Biochemist: The target is a GatB/YqeY domain-containing protein from Erysipelotrichaceae: MSFLDTLRKDKMEALKNKDTVKNGVCSLLISAIALKEKEGHAELSDDEAMSYVQKELKQTKEALSLTPADRMDLIEETKRKIEILEAYLPKQMSADELRAAILEILEEKQLERSNKSKGILIKETLARYPGKTDGKAVNQALAQLLK

The starting nanobody, numbered sequentially along its chain, is: QVQLVESGGGLVQAGDSLRLSCAASGRTDDIMAIAWFRQAPGKEREFVAAIEWYLDTTYYADSVRGRFTISKDNAKNTVNLRMNSLKSEDTAIYYCAADTNDDFDFSRNAKEYDYWGQGTQVTVSS

In silico complex, binder last:
Amino acid sequence: MSFLDTLRKDKMEALKNKDTVKNGVCSLLISAIALKEKEGHAELSDDEAMSYVQKELKQTKEALSLTPADRMDLIEETKRKIEILEAYLPKQMSADELRAAILEILEEKQLERSNKSKGILIKETLARYPGKTDGKAVNQALAQLLK
Amino acid sequence: QVQLVESGGGLVQAGDSLRLSCAASGRTDDIMAIAWFRQAPGKEREFVAAIEWYLDTTYYADSVRGRFTISKDNAKNTVNLRMNSLKSEDTAIYYCAADTNDDFDFSRNAKEYDYWGQGTQVTVSS
Repeated sequence: MSFLDTLRKDKMEALKNKDTVKNGVCSLLISAIALKEKEGHAELSDDEAMSYVQKELKQTKEALSLTPADRMDLIEETKRKIEILEAYLPKQMSADELRAAILEILEEKQLERSNKSKGILIKETLARYPGKTDGKAVNQALAQLLK
Repeated sequence: QVQLVESGGGLVQAGDSLRLSCAASGRTDDIMAIAWFRQAPGKEREFVAAIEWYLDTTYYADSVRGRFTISKDNAKNTVNLRMNSLKSEDTAIYYCAADTNDDFDFSRNAKEYDYWGQGTQVTVSS
């Protein structure tokens, strides 16, 4: 069962359970993935589709930070969206796991252990571990390694 | 320690296209994202578009989606905003901004950006 199939199943279950927030999140993700497949004339892999979960999670966290503090209804709904989106992501890598992964990439690619390699390391780490980390975590691990 | 210089603004007619550039210098290795904001007279500064510096992922405000394209020229450390089908409501001072935080997540909030250019005027006449 593909990730997109899982989203479609979860959308129908949410509808049956009258979980309008989860139904909406699933609908949004399905639409975003379907639009990208139409534009590229090709099915996305599960890893590529997972990147849309990460993008939506980033945008939803931003919406939370901009929500007025006296709008508790919107704050609670947005927090629920974040929980739903995070449940679709795999277990997150620890700082130690990230540092080990970055060191492996440095060795494999014969890269200088300096800020000159930062862009390549960020790109490669995120490409190898889709959904398991994000740019903030990778950058924090890099800051410790490149001191 | 990051300097940003905008260029490419001007006076154009509705329906025209215009290309803004944001040249980054200084500690550009520290940049995590570049965003364009705009401010019309009497209004608050609003988000227009952003690009993640290393990942090239792009983001757009709904009001410009489909008309504006943000891109990065790695060789020149320059971020470009190509603005097509310009409308009078696009009239504003356009600012580029850089986020250098080590805890960066993409943000539409101007307060999350550490460095700002001085702005370039875009005026769209009907």

Structural biologist: Every structure and binding effect here is computed rather than measured.

Biochemist: What do Y54N and Y59H in CDR2 do, together with D102N in CDR3?

Structural biologist: The design underperforms the starting nanobody in silico. Neither has a reliable binding mode, so contacts cannot explain the difference. The starting sequence remains the parent.

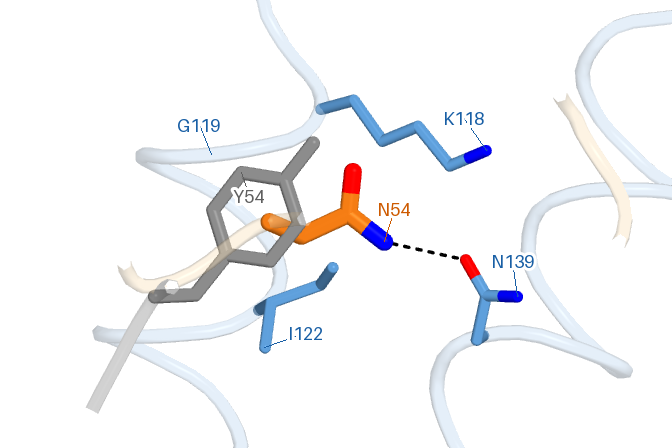
Y54N near target residues Lys118, Gly119 and Ile122, with the old side chain gray, the new one orange and the target's residues blue. These views use one predicted model apiece and draw its polar contacts as dashes; the discussion ignores those that don't recur across predictions.

Biochemist: How about N101G, D102T and D105Y, all in CDR3?

Structural biologist: Predicted affinity is higher, and this becomes the parent. A defined binding mode emerges: Tyr105 rests against the target's Gly135 and Lys136, the Thr102 backbone hydrogen-bonds to target Gln140, and Gly101 grazes target Asn139. An aromatic ring plausibly covers that surface better than aspartate, though no mutation can be credited alone.

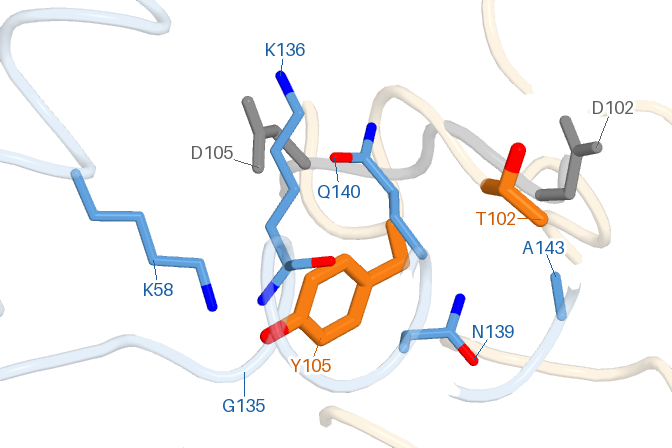
D105Y and D102T near target residues Gly135, Lys136 and Gln140.

Biochemist: And L55V in CDR2, with T102W and F104H in CDR3?

Structural biologist: Predicted affinity is much lower, with no dependable placement. The parent's Leu55 lies against the target's Ile122 and Leu126, which a shorter valine may not reach. Tryptophan also adds bulk where Thr102 meets target Gln140, while histidine replaces a phenylalanine that only brushes target Lys136.

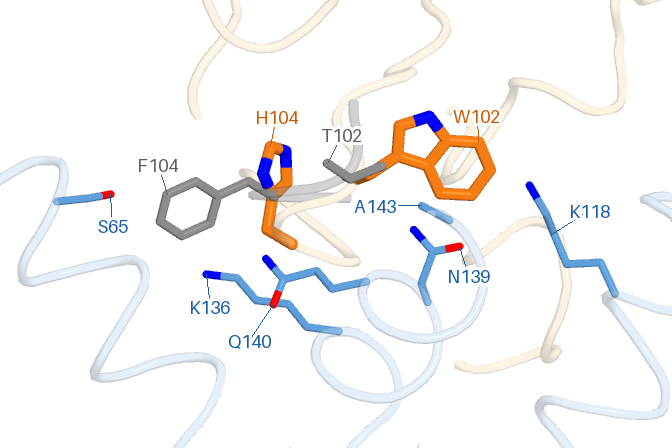
T102W and F104H near target residues Lys136, Asn139 and Gln140.

Biochemist: What about D29L in CDR1, plus Y54F and L55F?

Structural biologist: That underperforms badly in silico and docks unreliably. The parent's Asp29 contacts target Asn115 and Lys118, and Tyr54 covers target Lys118, Gly119 and Ile122. Removing the charge or the hydroxyl could matter, as could fitting a rigid ring into Leu55's place.

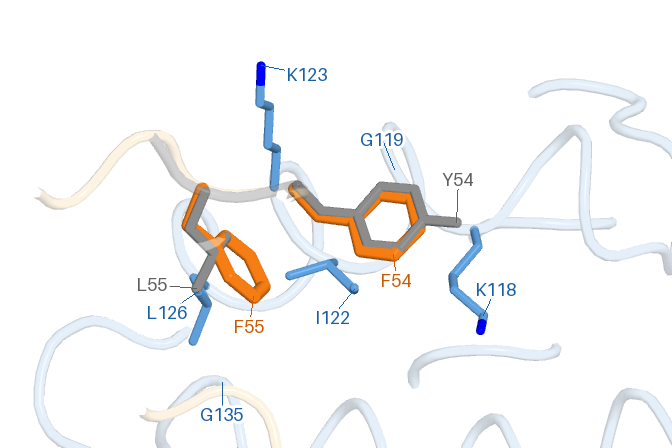
L55F and Y54F near target residues Lys118, Ile122 and Leu126.

Biochemist: Suppose we take M32L in CDR1, with E52W and Y59L in CDR2?

Structural biologist: Predicted affinity falls sharply, and the placement becomes uncertain. In the parent, Glu52 forms a salt bridge with the target's Lys58, and Tyr59 hydrogen-bonds to the same lysine. Neither replacement can reproduce those bonds, which may explain the loss, although Met32's contact with target Asn139 is also at stake.

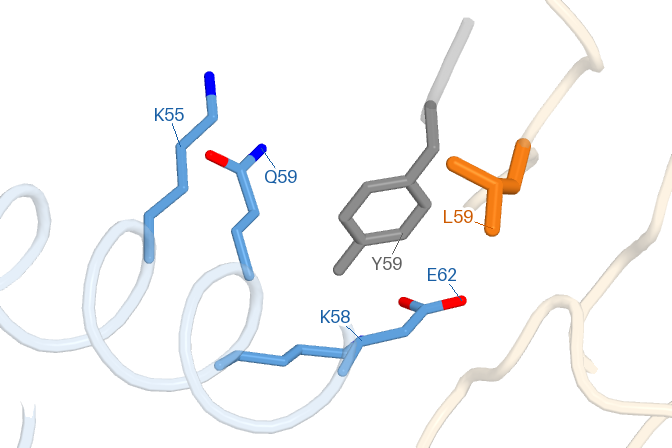
Y59L near target residues Lys55, Lys58 and Glu62.

Biochemist: How do I34M, Y105D and F106Q fare?

Structural biologist: They underperform in silico, without a settled binding mode. The parent's Ile34 has no consistent target contact, and Phe106 only skims target Lys58 and Glu62. I suspect the loss of the Tyr105 ring from target Gly135 and Lys136.

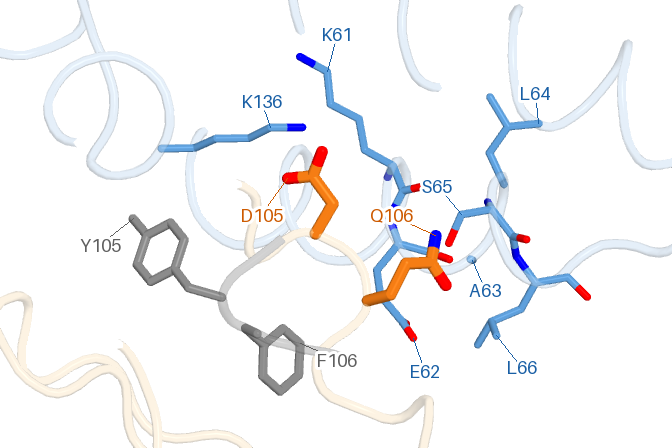
Y105D and F106Q near target residues Glu62, Leu66 and Lys136.

Biochemist: What happens with T102D, D103N and F106Y in CDR3?

Structural biologist: Predicted affinity is lower, and the docking is unresolved. The parent's Thr102 and Asp103 bond to target Gln140 and Lys136 through their backbones, which these swaps preserve chemically, and Phe106 is peripheral. The contacts offer no clear explanation.

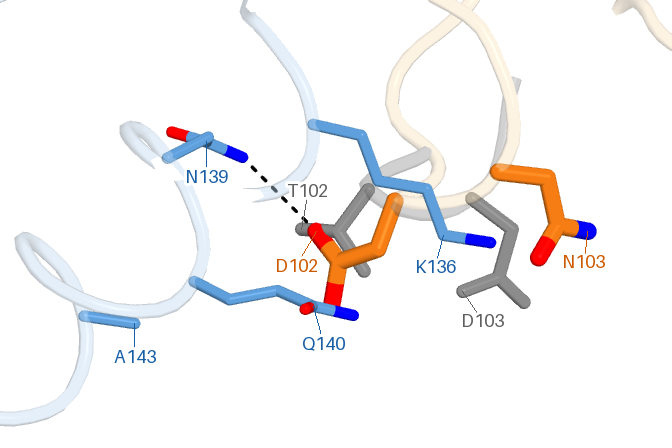
T102D and D103N near target residues Lys136, Asn139 and Gln140.

Biochemist: And D56L, Y59L and F106V?

Structural biologist: This design underperforms in silico and finds no clear placement. The parent's Asp56 is only fleetingly near target Lys123, and Phe106 makes little contact. The likelier cost is Tyr59, since leucine lacks both its ring against target Lys55 and Lys58 and its hydrogen-bonding hydroxyl.

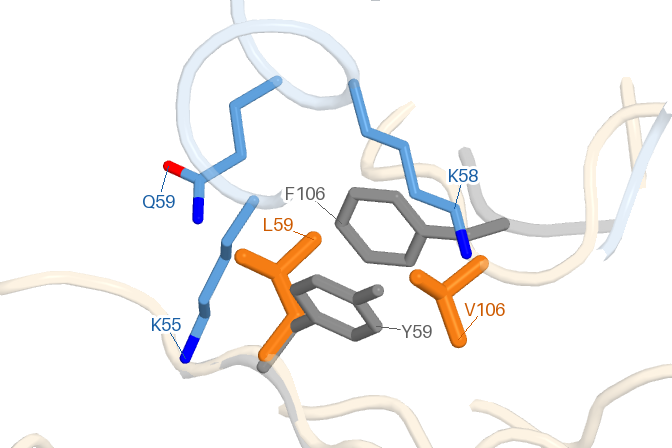
Y59L and F106V near target residues Lys55, Lys58 and Gln59.

Biochemist: What comes of D29P in CDR1, with G101N and F104I in CDR3?

Structural biologist: It strongly outperforms the parent in silico and replaces it. The nanobody shifts, and where Phe104 only brushed the target's Lys136, Ile104 nestles against target Ile122, Leu126, Gly135, Val138 and Asn139, with a main-chain hydrogen bond to Gly135. A branched hydrocarbon plausibly suits that largely nonpolar patch.

Pro29 keeps the aspartate's contacts, and the restored Asn101 still just grazes target Asn139. The binder's Glu52 and Tyr59 switch their bonds from target Lys58 to Lys55, Arg65 gains contact with target Leu35, and Tyr105 leaves target Lys136.

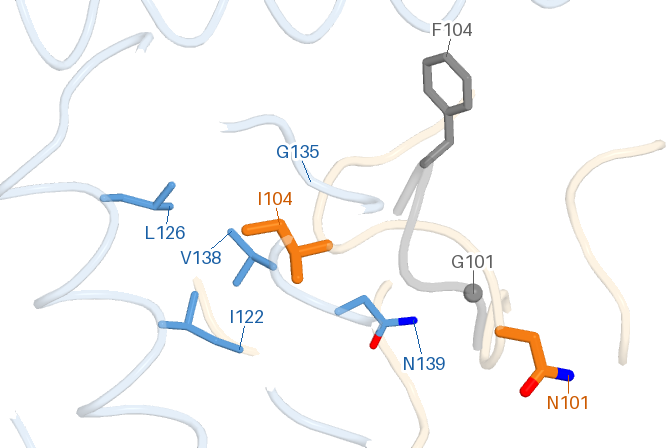
F104I and G101N near target residues Ile122, Leu126, Val138 and Asn139.

Biochemist: What about D30T, Y59F and Y105F, one in each CDR?

Structural biologist: Predicted affinity is far lower, with no trustworthy docking. Both tyrosines lose their hydroxyls, and Tyr59's hydrogen bond to the target's Lys55 is a plausible casualty. The parent's Tyr105 lies against target Lys55, Leu126 and Gly135, while Asp30 is only marginally near target Lys118.

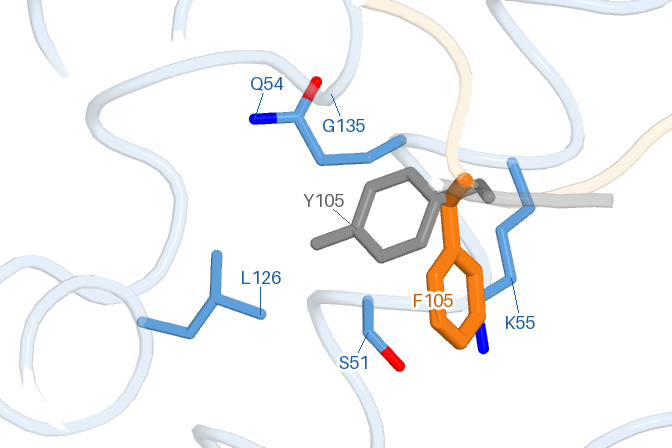
Y105F near target residues Ser51, Lys55 and Leu126.

Biochemist: How does CDR3 respond to T102D, D103M and F106P?

Structural biologist: Predicted affinity is much higher, making this the new parent. Asp102, replacing a loosely touching threonine, takes over Asp103's role: a salt bridge to the target's Lys58 and a hydrogen bond to the backbone of target Lys136. Met103 settles on target Ile122, Gly135, Val138 and Asn139, much of Ile104's former site.

Pro106 gives up the phenylalanine's backbone bond to target Lys58, but Ile104 gains one, and the Thr100 backbone bonds to target Asn139. The binder's Glu52 and Tyr59 lose their bonds to target Lys55, and Arg65 leaves target Leu35. T102D appeared earlier in a losing design, so its value may depend on its neighbors.

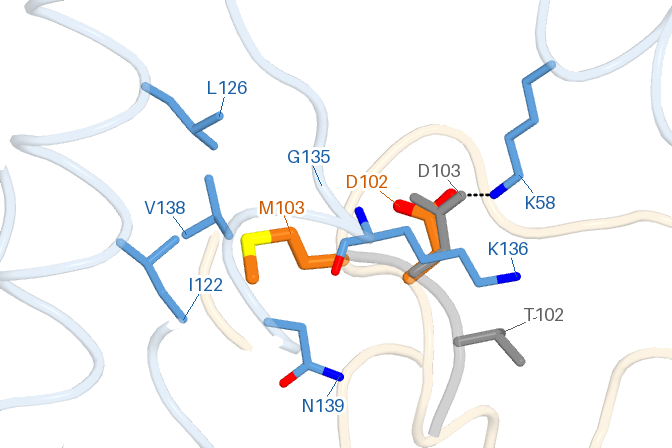
D103M and T102D near target residues Lys58, Ile122, Lys136 and Val138.

Biochemist: And M32H, L55M and I104L?

Structural biologist: They underperform heavily in silico, leaving the binding mode undefined. The parent's Met32 lies on target Asn139 and Leu55 on target Ile122 and Leu126, so side-chain shape may matter at both. Ile104 bonds through its backbone, so contacts say little about the leucine swap.

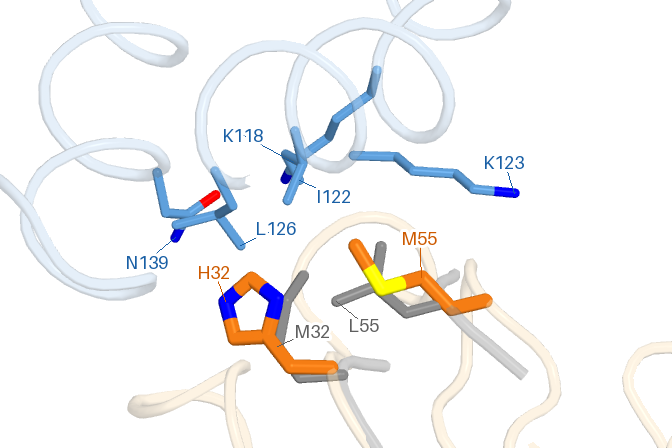
M32H and L55M near target residues Ile122, Leu126 and Asn139.

Biochemist: What do P29N, D102M and Y105A give?

Structural biologist: Much lower predicted affinity, and a different binding mode. Met102 cannot keep the salt bridge to the target's Lys58 and instead makes a main-chain bond with target Gly135. Tyr105 packs against target Gln54 and Lys55 and hydrogen-bonds to the backbone of target Ser51, whereas Ala105 merely grazes target Lys123. Residue 29 moves from target Asn115 and Lys118 to Asn139. Losing these anchors probably lets the nanobody reorient.

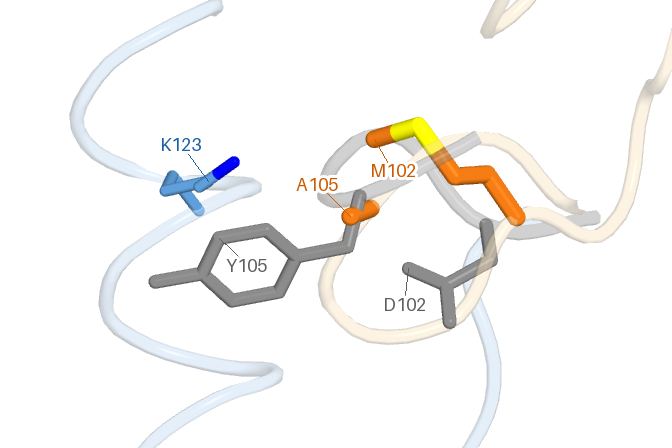
D102M and Y105A with target residue Lys123.

Biochemist: How about Y54H in CDR2, with Y105I and N109L in CDR3?

Structural biologist: The design falls far below the parent in silico and has no firm placement. Histidine offers a smaller, more polar ring to the target's Lys118, Gly119 and Ile122, and isoleucine cannot make Tyr105's bond to target Ser51. Asn109 hardly reaches target Leu66, so the tyrosines seem the likelier losses.

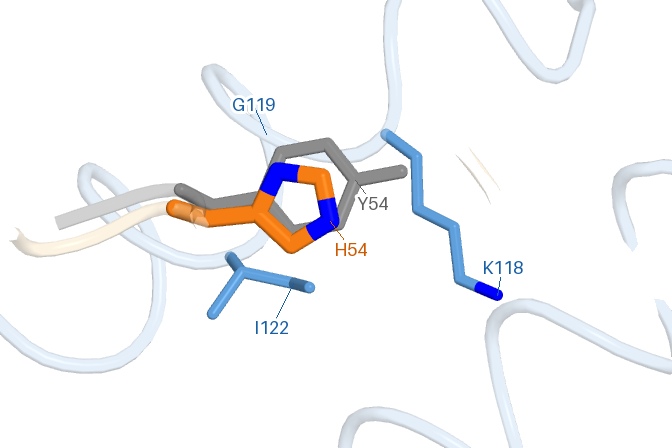
Y54H near target residues Lys118, Gly119 and Ile122.

Biochemist: What is the effect of D102L, M103V and P106K?

Structural biologist: Predicted affinity drops steeply, and the docking becomes unreliable. Leu102 removes the charge paired with the target's Lys58, and Lys106 may bring a repelling charge near it. Valine may also be too short to span Met103's patch around target Ile122 and Val138.

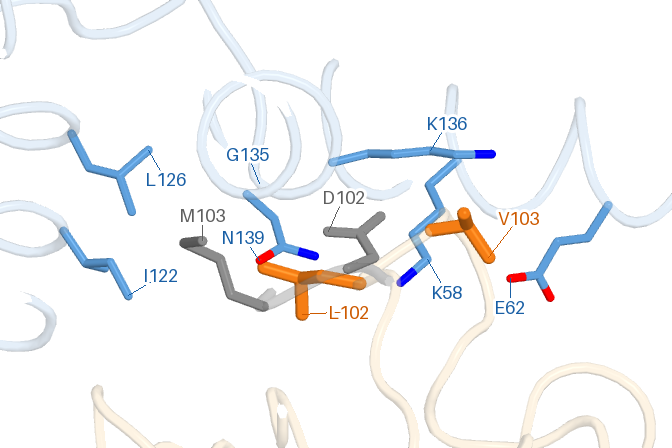
D102L and M103V near target residues Lys58, Ile122 and Lys136.

Biochemist: And M32N, M103N and Y105F?

Structural biologist: That underperforms by a wide margin in silico, with no convincing binding mode. Short polar amides replace the methionines lying against the target's Asn139 and its nonpolar neighbors. Phe105 keeps the ring but lacks the hydroxyl to bond with target Ser51. Any of these could contribute.

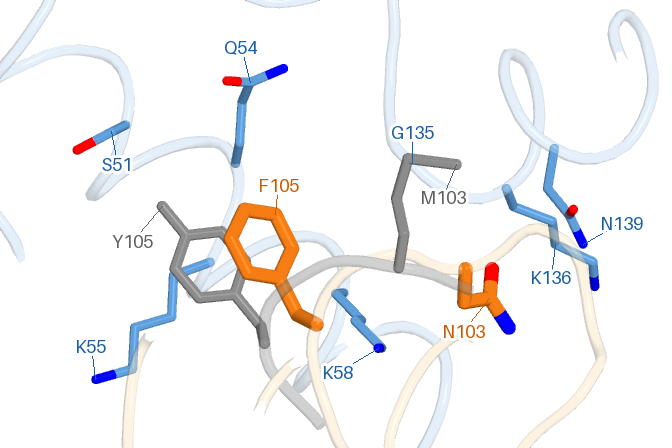
Y105F and M103N near target residues Ser51, Lys55 and Asn139.

Biochemist: What if M103N comes with M32L and Y105L instead?

Structural biologist: Predicted affinity is again far below the parent's, and the placement is uncertain. The shared Asn103 may be a poor match for the target's Ile122 and Val138. But Leu32 reshapes the contact with target Asn139, and Leu105 lacks both ring and hydroxyl, so the cause is not isolated.

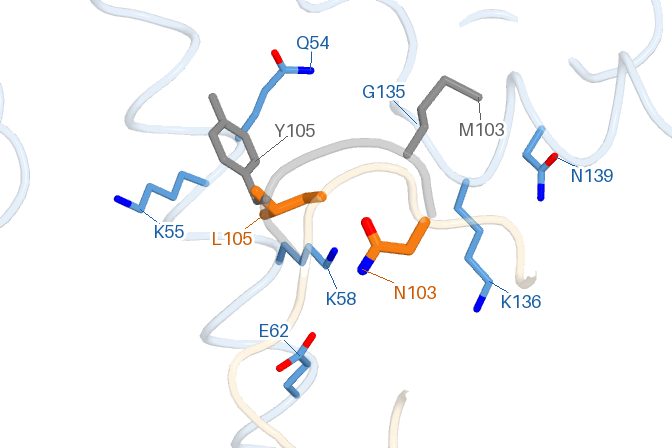
M103N and Y105L near target residues Gln54, Lys55, Gly135 and Asn139.

Biochemist: How do P29S, D102E and S107K compare?

Structural biologist: They greatly underperform in silico, without a defined docking. Glu102 keeps the charge, but its extra length may spoil the fit between the target's Lys58 and Lys136. Lys107 replaces a compact serine hydrogen-bonded to target Glu62, and Ser29 may loosen the loop beside target Asn115 and Lys118.

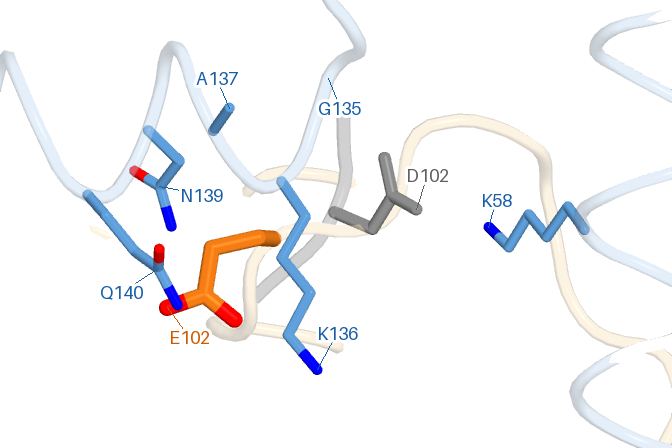
D102E near target residues Lys58, Gly135 and Lys136.

Biochemist: Which design is best overall?

Structural biologist: The parent formed by T102D, D103M and F106P, whose predicted affinity is far higher than the starting nanobody's. Its net mutations are D29P, D103M, F104I, D105Y and F106P, and its sequence is: QVQLVESGGGLVQAGDSLRLSCAASGRTPDIMAIAWFRQAPGKEREFVAAIEWYLDTTYYADSVRGRFTISKDNAKNTVNLRMNSLKSEDTAIYYCAADTNDMIYPSRNAKEYDYWGQGTQVTVSS

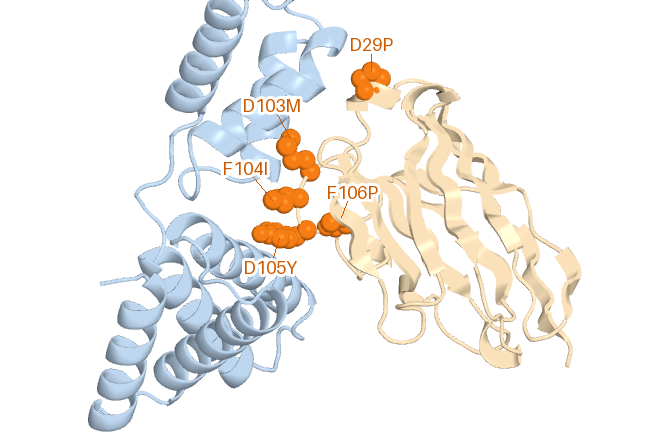
The whole final complex, with the target pale blue, the binder pale orange and side chains differing from the start as orange spheres.

Biochemist: What does this target want from a binder?

Structural biologist: The predictions favor a CDR3 that pairs charge with nonpolar packing on the target's helices. Binder position 102 suits a short acid meeting target Lys58, position 103 a long hydrophobic chain over target Ile122 and Val138, and position 105 a tyrosine lying along target Gln54 and Lys55 while bonding to Ser51. The binder's Ser107 offers a small polar partner to target Glu62, and the backbones of Thr100, Asn101 and Ile104 bond to target Asn139 or Lys58.

Outside CDR3, they favor the binder's aromatic Tyr54 and aliphatic Leu55 around target Ile122, Met32 on target Asn139, and Pro29 beside target Asn115 and Lys118. They disfavor removing the acid that meets target Lys58, making binder position 103 short or polar, and replacing the interface tyrosines or Leu55, even conservatively. Since the mutations always come in groups, these preferences are inferences about each position.